# A nanobody against a Kribbella nuclear transport factor 2 family protein

The surface that the nanobody covered on its target, a nuclear transport factor 2 family protein from Kribbella, was built from helices, strands and loops, with aromatic and aliphatic side chains interspersed among polar groups. No experimental data stood behind the structures or binding outcomes described here; both were predictions.

Target sequence: MTATETLLELEDQLWRANREGDGSFYAHWLREDALAVSKYGIIDKAAAVPGIQANHSPYLRTPRTDEKVIIVDENTAVITYRVEVTVLLDGQEAQFPSYASTVWNNTSGDWRVVFHQQTAL

Starting nanobody: EVQLVESGGGLVQPGGSLTLSCAASGFTVSKFAMAWYRQAPGKKRELVAFIPTDGSTEYMDSVKGRFTISRDNAKNSVYLQMNSLRAEDTAVYYCAAILGFPNAYSWGQGTLVTVSS

Modelled complex:
């Protein structure tokens, strides 16, 4: 698989782990200094792992569109996309779109997330 | 298991006040951003107010000066004080916790606020 194909698969698994509350994926694939930033503030790995493990929200779908992969160098890449989270609220579906960017780095030997930015639309 | 339970909704006259409460369990509210959203029938859910971990509050423009979000860490709860209520504030109000990376939302069941004479 190309680096681009590998990173797109990893991004898909990140969103699968988000939907499913899979804290083990986060514990492995986030670099120890990873940060996520949004209008809600900054979350580090120490908060994100237990946060996702405790999440029981009914996330139905998280499709991504307009995906682009920027190979910065042999160790660093940026993935950008639009994502639309669908949740079930009181028997009704609701959608929350965002633009997102994820920075992946492999200097530890494996690709790991170092940064994520999400901009709610 | 994360749970968010909203309460305090009801029928109120224009110009009136209500306090909404959100009791959280399964996580510590001070460690995550907390928010109130609302959804009127046939409308998209919209962010009303949020309180990040550092406590700096933010509000949508139409509620600034009328609504106040606050956090009580001892009760593991978040509140929305709503003053000077207007008909357009009529909606179901939802408490949300932003738990994840990417953002993962946990939602309560909602509490209905009706502003009507």
């Amino acid at each position: 698989m190309t680096a681009t194909e590998t990173l797109l698969e990893l991004e898909d698994q990140l969103w699968r782990a988000n939907r499913e509350g899979d804290g083990s994926f986060y514990a492995h694939w986030l670099r120890e200094d990873a940060l996520a930033v949004s209008k809600y503030g900054i979350i580090d790995k120490a908060a994100a792992v237990p946060g996702i493990q405790a999440n029981h929200s009914p996330y139905l779908r998280t499709p991504r569109t307009d995906e682009k992969v920027i190979i910065v160098d042999e160790n660093t890449a940026v993935i950008t996309y639009r994502v639309e989270v669908t949740v079930l609220l009181d028997g009704q579906e609701a959608q929350f779109p965002s633009y997102a960017s994820t920075v992946w780095n492999n200097t530890s030997g494996d690709w790991r997330v170092v940064f994520h930015q999400q901009t709610a639309l | 298991e994360v749970q968010l339970v909203e309460s305090g909704g009801g029928l109120v006259q224009p110009g009136g006040s209500l306090t909404l409460s959100c009791a959280a369990s399964g996580f510590t509210v001070s460690k995550f951003a907390m928010a109130w959203y609302r959804q009127a029938p046939g409308k998209k859910r919209e962010l009303v107010a949020f309180i990040p971990t550092d406590g700096s509050t933010e509000y949508m423009d139409s509620v600034k000066g009328r609504f106040t979000i606050s956090r009580d860490n001892a009760k593991n709860s978040v509140y929305l004080q709503m003053n000077s209520l207007r008909a357009e504030d009529t909606a179901v109000y939802y408490c949300a916790a932003i738990l994840g990376f990417p953002n993962a939302y946990s939602w309560g069941q909602g509490t209905l606020v009706t502003v009507s004479s």

Residues were numbered sequentially along each chain, not by an antibody scheme. Every mutation was made in the binder, on the current lead, which at first was the starting nanobody.

## N103G

Asn103 in CDR3 hydrogen-bonded to the target's Ser38 and, through its backbone, to Gln118. Relative to the current lead, N103G made the nanobody a poorer predicted binder and was dropped. No reliable binding geometry emerged, perhaps because glycine removed the side-chain bond and loosened the loop without compensation.

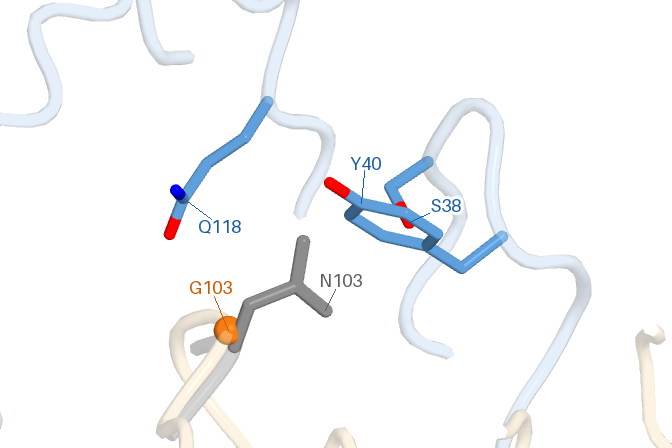
N103G beside target Ser38, Tyr40 and Gln118, with the old side chain gray, the new residue orange and the target blue. Throughout, dashed lines are the polar contacts of just the one model drawn; the discussion ignores those that don't recur across predictions.

## Y105P

Tyr105 in CDR3 lay against the target's Tyr40 and Tyr59, making a backbone hydrogen bond to the latter. The proline form was predicted to perform worse than the current lead. Its placement was uncertain; proline lacks both an aromatic ring and a backbone NH, and may have distorted the loop.

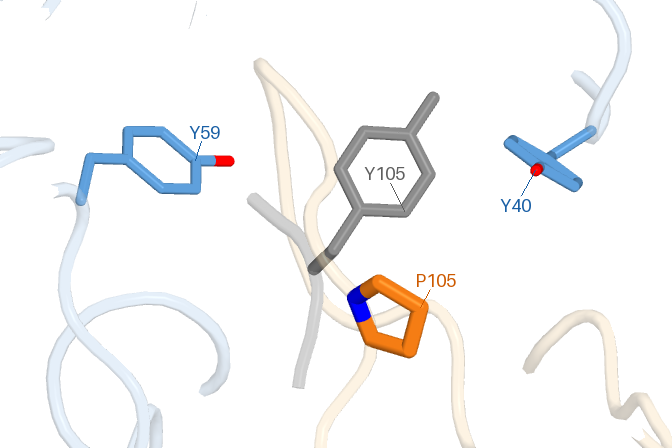
Y105P with target Tyr40 and Tyr59.

## I98L

Ile98 in CDR3 rested on the target's Tyr40. Compared with the current lead, I98L was computed to be weaker. The mutant had no well-defined pose, suggesting that side-chain shape mattered here beyond hydrophobicity alone.

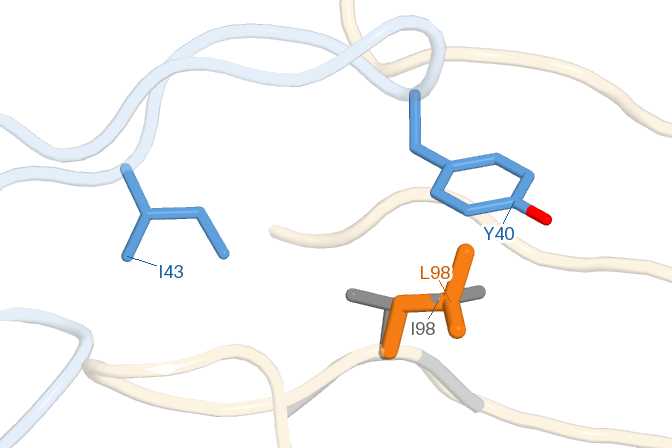
I98L with target Tyr40 and Ile43.

## F101Y

Phe101 in CDR3 occupied a largely nonpolar pocket formed by the target's Tyr26, Leu30, Ala34, Leu35, Ala36, Ala48, Val113 and His116, and its backbone hydrogen-bonded to Tyr26. Under F101Y, predicted affinity went down. The complex could not be modelled with confidence; the added hydroxyl may have lacked room or a polar partner.

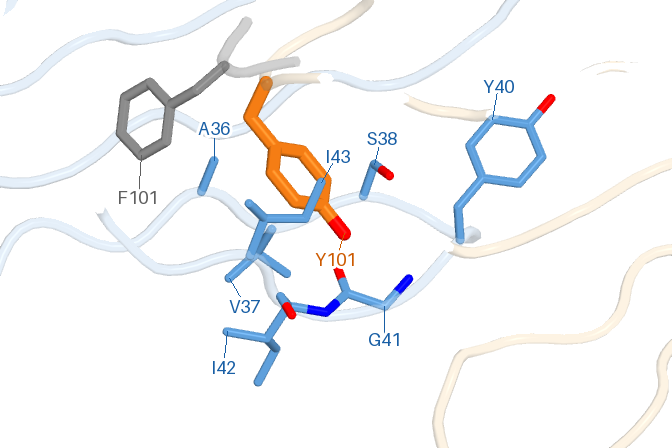
F101Y laid onto the earlier design's pose, near target Ala36, Val37, Ser38 and Ile43.

## L99R

Leu99 in CDR3 contacted the target's Gly51 and Asn55. With L99R, the modelled binder held the target about as firmly, and the current lead was retained. Arginine kept those contacts and hydrogen-bonded to the Gly51 backbone. Binder Asn103 gained packing against target Gln118, while binder Glu1 and Tyr105 lost theirs against target His56 and Tyr59, respectively. Gains and losses plausibly cancelled.

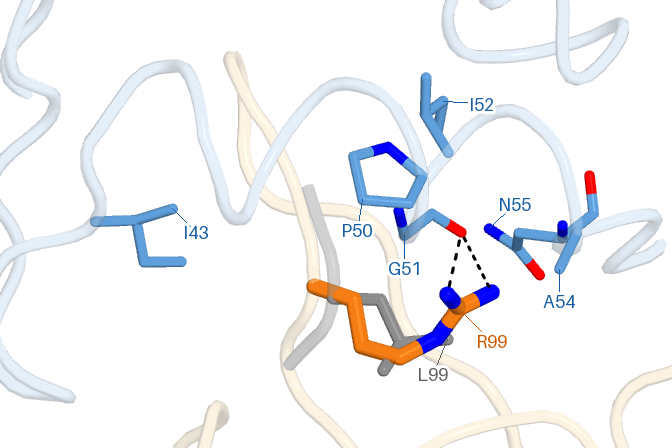
L99R with target Gly51, Ile52, Ala54 and Asn55.

## F101Q

Glutamine replaced the binder's Phe101 ring in the nonpolar pocket. This made the nanobody a poorer predicted binder than the current lead. No dependable pose was found, and a flexible amide probably suited those surroundings less well than a phenyl ring.

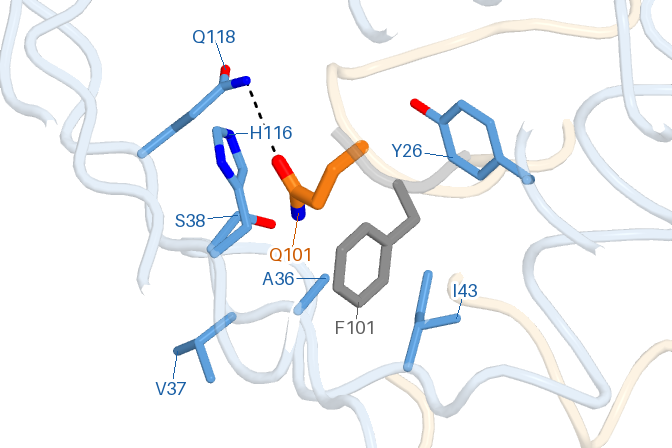
F101Q with target Tyr26, Ala36, His116 and Gln118.

## G100F

Gly100 in CDR3 only grazed the target's Ile43. The phenylalanine form was computed to perform worse than the current lead. Its contacts remained unresolved, but the loop may have needed glycine's small size or backbone freedom.

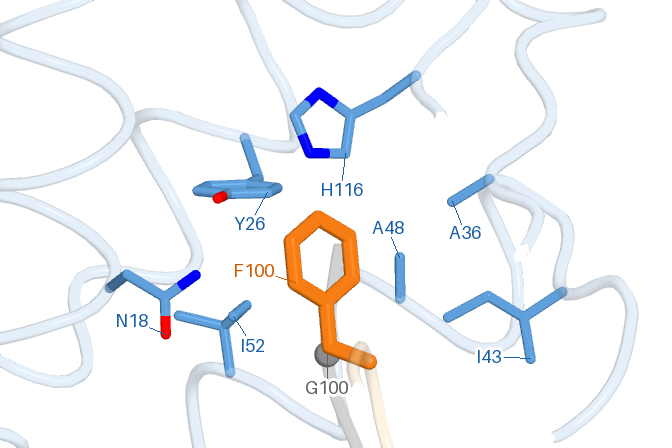
G100F with target Tyr26, Ile43, Ala48 and Ile52.

## F101V

Valine took the place of binder Phe101, whose contacts ranged from the target's Leu30 to His116. Against the current lead, predicted binding was weaker. The mutant could not be placed reliably; although nonpolar, valine was probably too short to fill the pocket.

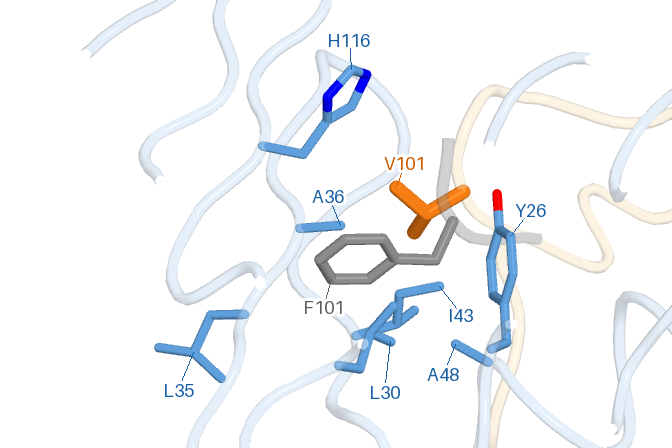
F101V with target Tyr26, Leu30, Ala36 and His116.

## L99D

Aspartate replaced binder Leu99, the neighbor of target Gly51 and Asn55. Expected affinity went down, and the binding mode became uncertain. Since arginine had been tolerated, the likely cause was the negative charge or the lack of a long aliphatic stem.

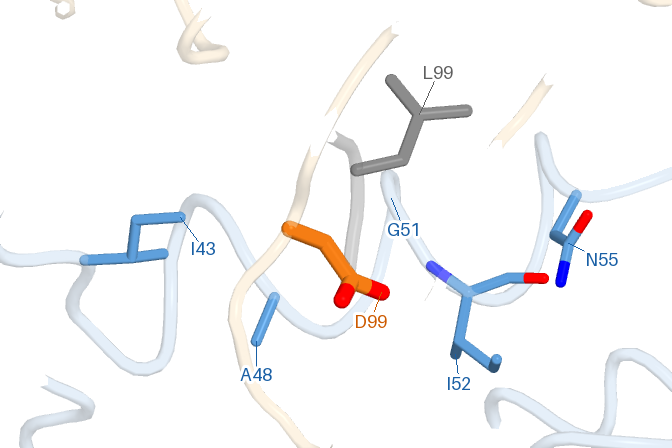
L99D with target Gly51, Ile52 and Asn55.

## F101T

Threonine was substituted for the binder's pocket-filling Phe101. With this mutation, the nanobody was predicted to hold the target less firmly. No convincing complex resulted, presumably because threonine combined valine's small size with a hydroxyl that was costly to bury.

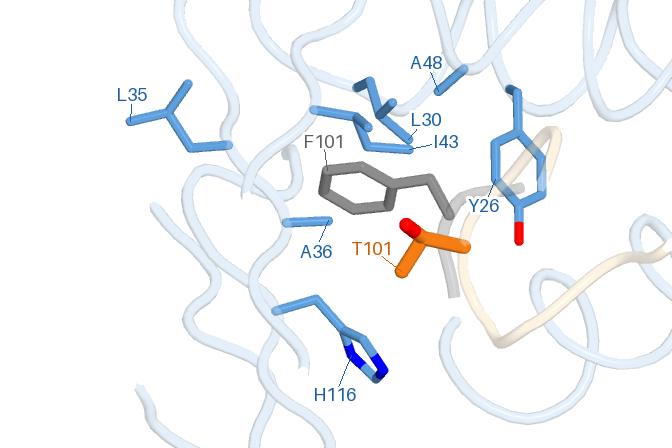
F101T with target Tyr26, Leu30, Ala36 and His116.

## A104F

Ala104 in CDR3 lightly brushed the target's Asn18, Ile52, Asn55 and Tyr59. Relative to the current lead, A104F gave a poorer predicted binder. Its geometry was ill-defined, and the ring may have crowded this partly polar niche.

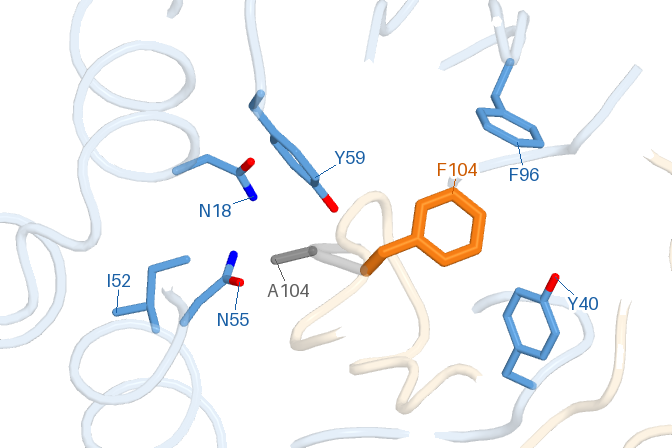
A104F laid onto the earlier design's pose, near target Asn18, Ile52, Asn55 and Tyr59.

## I98L, P102M, N103G and Y105L

Pro102 in CDR3 nestled against the target's Leu14, Trp15 and His116, with a backbone hydrogen bond to Asn18. It was mutated together with binder Ile98, Asn103 and Tyr105, which between them engaged target Ser38, Tyr40, Tyr59 and Gln118. The combined form was predicted to perform worse than the current lead and had no trustworthy pose. I98L and N103G had each been unfavorable alone, but their shares here could not be separated.

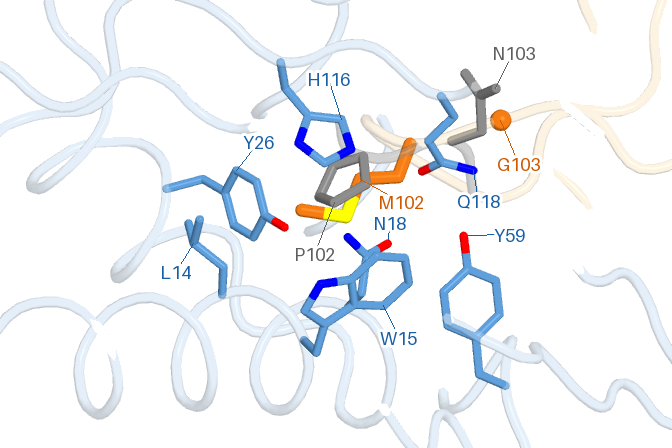
P102M and N103G with target Leu14, Trp15, His116 and Gln118.

## I98Y

Tyrosine replaced binder Ile98 beside target Tyr40. Compared with the current lead, computed binding was weaker. The model settled on no clear arrangement; as with leucine, a differently shaped side chain seemed to fit poorly.

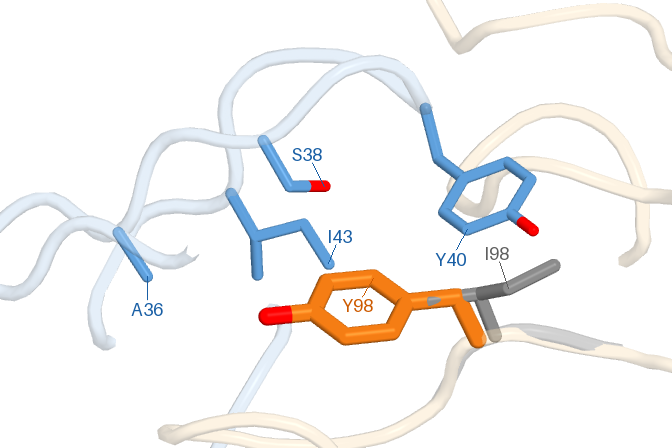
I98Y with target Ala36, Ser38, Tyr40 and Ile43.

## S106G

Ser106 in CDR3 made only marginal contact with the target's Asn55 and Ser57. Under S106G, predicted affinity fell, and the pose became doubtful. Such slight contacts did not explain the loss, though added loop flexibility might have.

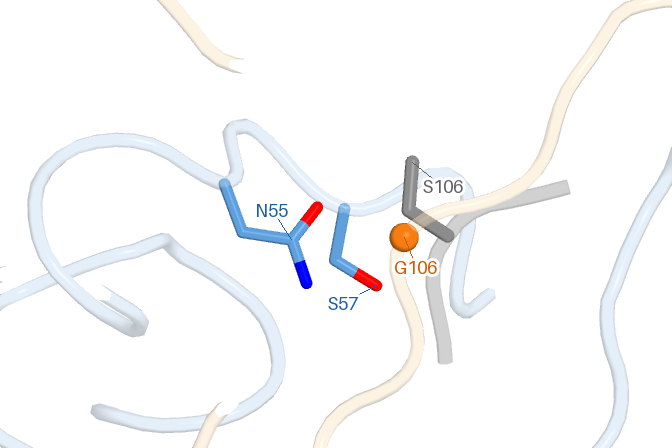
S106G with target Asn55 and Ser57.

## I98N, P102R, N103G and A104L

This mutant altered binder Ile98, Pro102, Asn103 and Ala104, whose target neighbors included Tyr40, Trp15, Ser38 and Asn55, respectively. It was predicted to hold the target less firmly, so the starting nanobody remained the current lead. No contacts could be assigned securely. A charge beside target Leu14 and Trp15, or extra bulk at binder position 104, could have contributed, but neither was isolated.

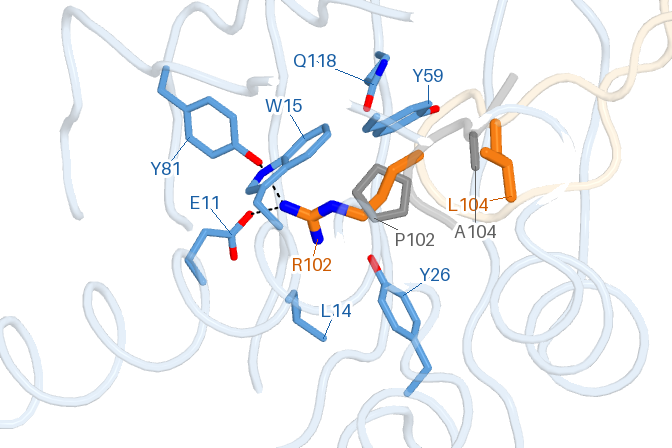
P102R and A104L with target Glu11, Leu14, Trp15 and Tyr59.

## K31R

Lys31 in CDR1 had no persistent contact with the target. K31R made the nanobody a better predicted binder than the current lead and was carried forward. Arginine likewise found no steady partner. Elsewhere, binder Pro52 met target Tyr40, while binder Phe101 lost packing against target Tyr26, Ala34 and Leu35. These shifts offered no clear explanation for the gain.

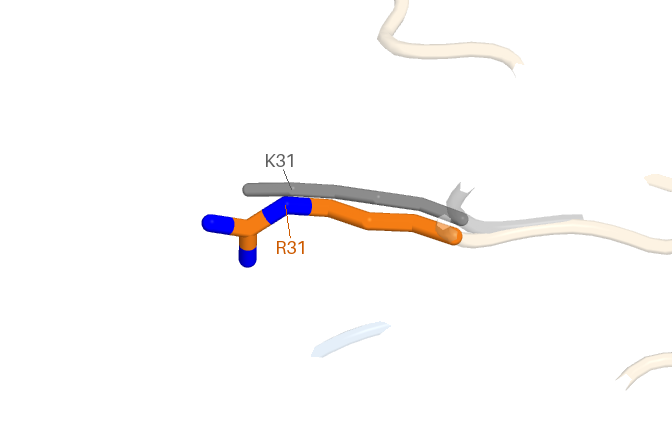
K31R, with no target residue close enough to be drawn.

## F32Y

In the current lead, Phe32 of CDR1 lay against the target's Ile43, Ala47 and Gly51. The tyrosine form was predicted to perform better and became the current lead. It preserved that packing and added hydrogen bonds to the backbones of Ala47 and Gly51, so its hydroxyl probably helped fasten CDR1 to the target helix. Binder Leu47 also gained packing against target Lys39 and Tyr40, as did binder Asn103 against target Gln118.

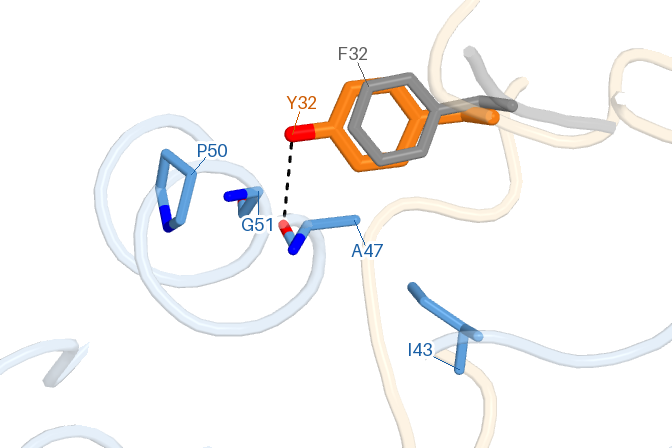
F32Y with target Ile43, Ala47, Pro50 and Gly51.

## F101H

Binder Phe101 now touched the target's Leu30, Ala36, Ile43, Ala48, Val113 and His116, keeping its backbone bond to Tyr26. Against the current lead, F101H was computed to be far weaker and was discarded. Of that packing, histidine retained only Ala36 and Ile43, and its backbone bonded to target Asn18 instead. Binder Ala104 gained contacts with target Asn55 and Tyr59, but binder Tyr32 lost its bond to target Gly51, and binder Leu47 lost its packing. The smaller, more polar ring apparently could not satisfy the pocket.

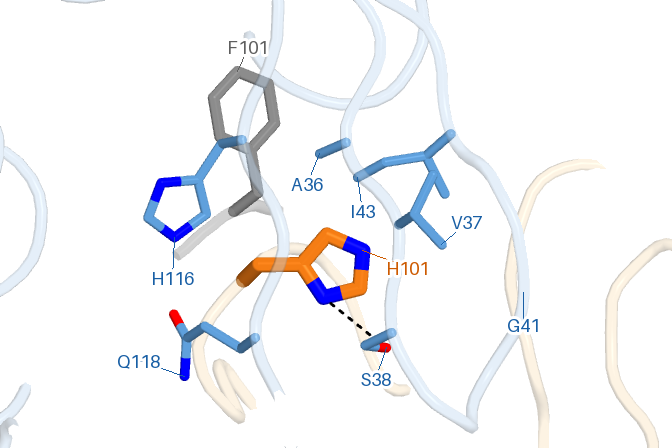
F101H with target Ala36, Ser38, Ile43 and His116.

## P102L, N103G, A104S and Y105L

Binder Pro102 still contacted target Leu14, Trp15, Asn18 and His116, while binder Ala104 made only glancing contacts. Binder Asn103 engaged target Ser38, Tyr40, Tyr59 and Gln118, and binder Tyr105 hydrogen-bonded to target Tyr40 and Tyr59. With all four mutated, predicted affinity went up, and this mutant became the current lead.

Leu102 kept proline's packing partners but exchanged the backbone bond to target Asn18 for bonds to Tyr59 and Gln118. Gly103 retained only a backbone bond to target Tyr59. Ser104 hydrogen-bonded to target Asn18 and Asn55 and met Tyr59 through both packing and a backbone bond. Leu105 simply leaned on target Tyr40. Binder Phe101 regained packing against target Tyr26, Ala34 and Leu35, while losing its Ile43 contact and its backbone bond to Tyr26.

The rearranged hydrogen bonds may have compensated for N103G, which had been unfavorable alone, but no single mutation could be credited.

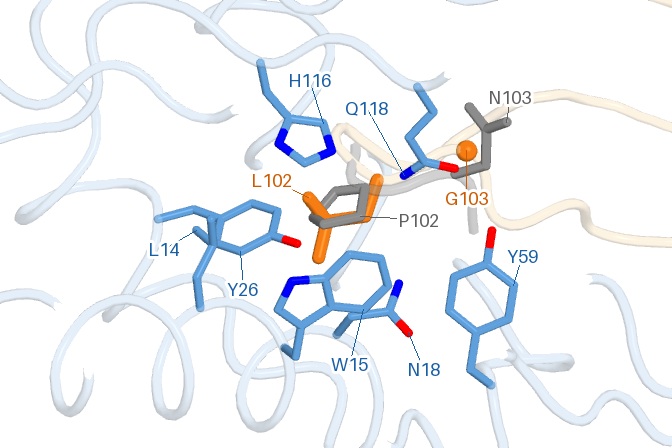
P102L and N103G with target Leu14, Trp15, Tyr59, His116 and Gln118.

## The resulting nanobody and its interface

The best design overall carried K31R, F32Y, P102L, N103G, A104S and Y105L. It was predicted to bind far better than the starting nanobody, although its interface was modelled with only moderate confidence.

Final sequence: EVQLVESGGGLVQPGGSLTLSCAASGFTVSRYAMAWYRQAPGKKRELVAFIPTDGSTEYMDSVKGRFTISRDNAKNSVYLQMNSLRAEDTAVYYCAAILGFLGSLSWGQGTLVTVSS

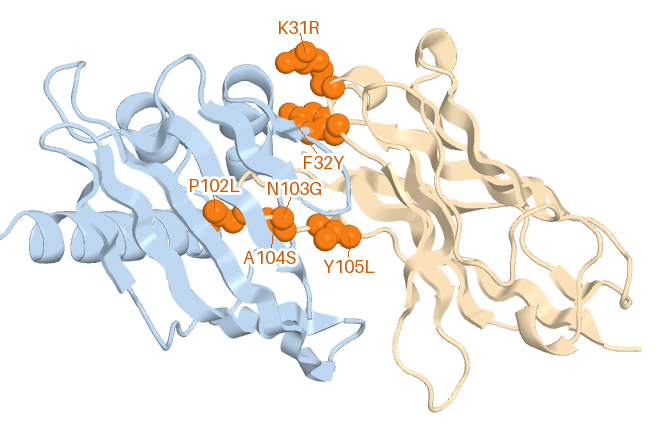
The whole final complex, with the target pale blue, the binder pale orange and the side chains that differ from the start as orange spheres.

The predictions favored a binder with phenylalanine at position 101 in the target's nonpolar pocket, supported by isoleucine at 98 and glycine at 100. Position 99 accepted leucine or arginine, both offering aliphatic surface. In CDR1, they favored tyrosine at 32, able to hydrogen-bond to the target's helical backbone, and arginine at 31, for unclear reasons. Binder positions 102 to 105 were favored as a set: leucine against target Leu14 and Trp15, then glycine, a small polar serine near target Asn18 and Asn55, and leucine against target Tyr40.

The changes to avoid in the binder, by the same predictions, were smaller or more polar residues at 101, reshaping at 98, aspartate at 99, bulky rings at 100 or 104, proline at 105, and glycine introduced alone at 103 or 106.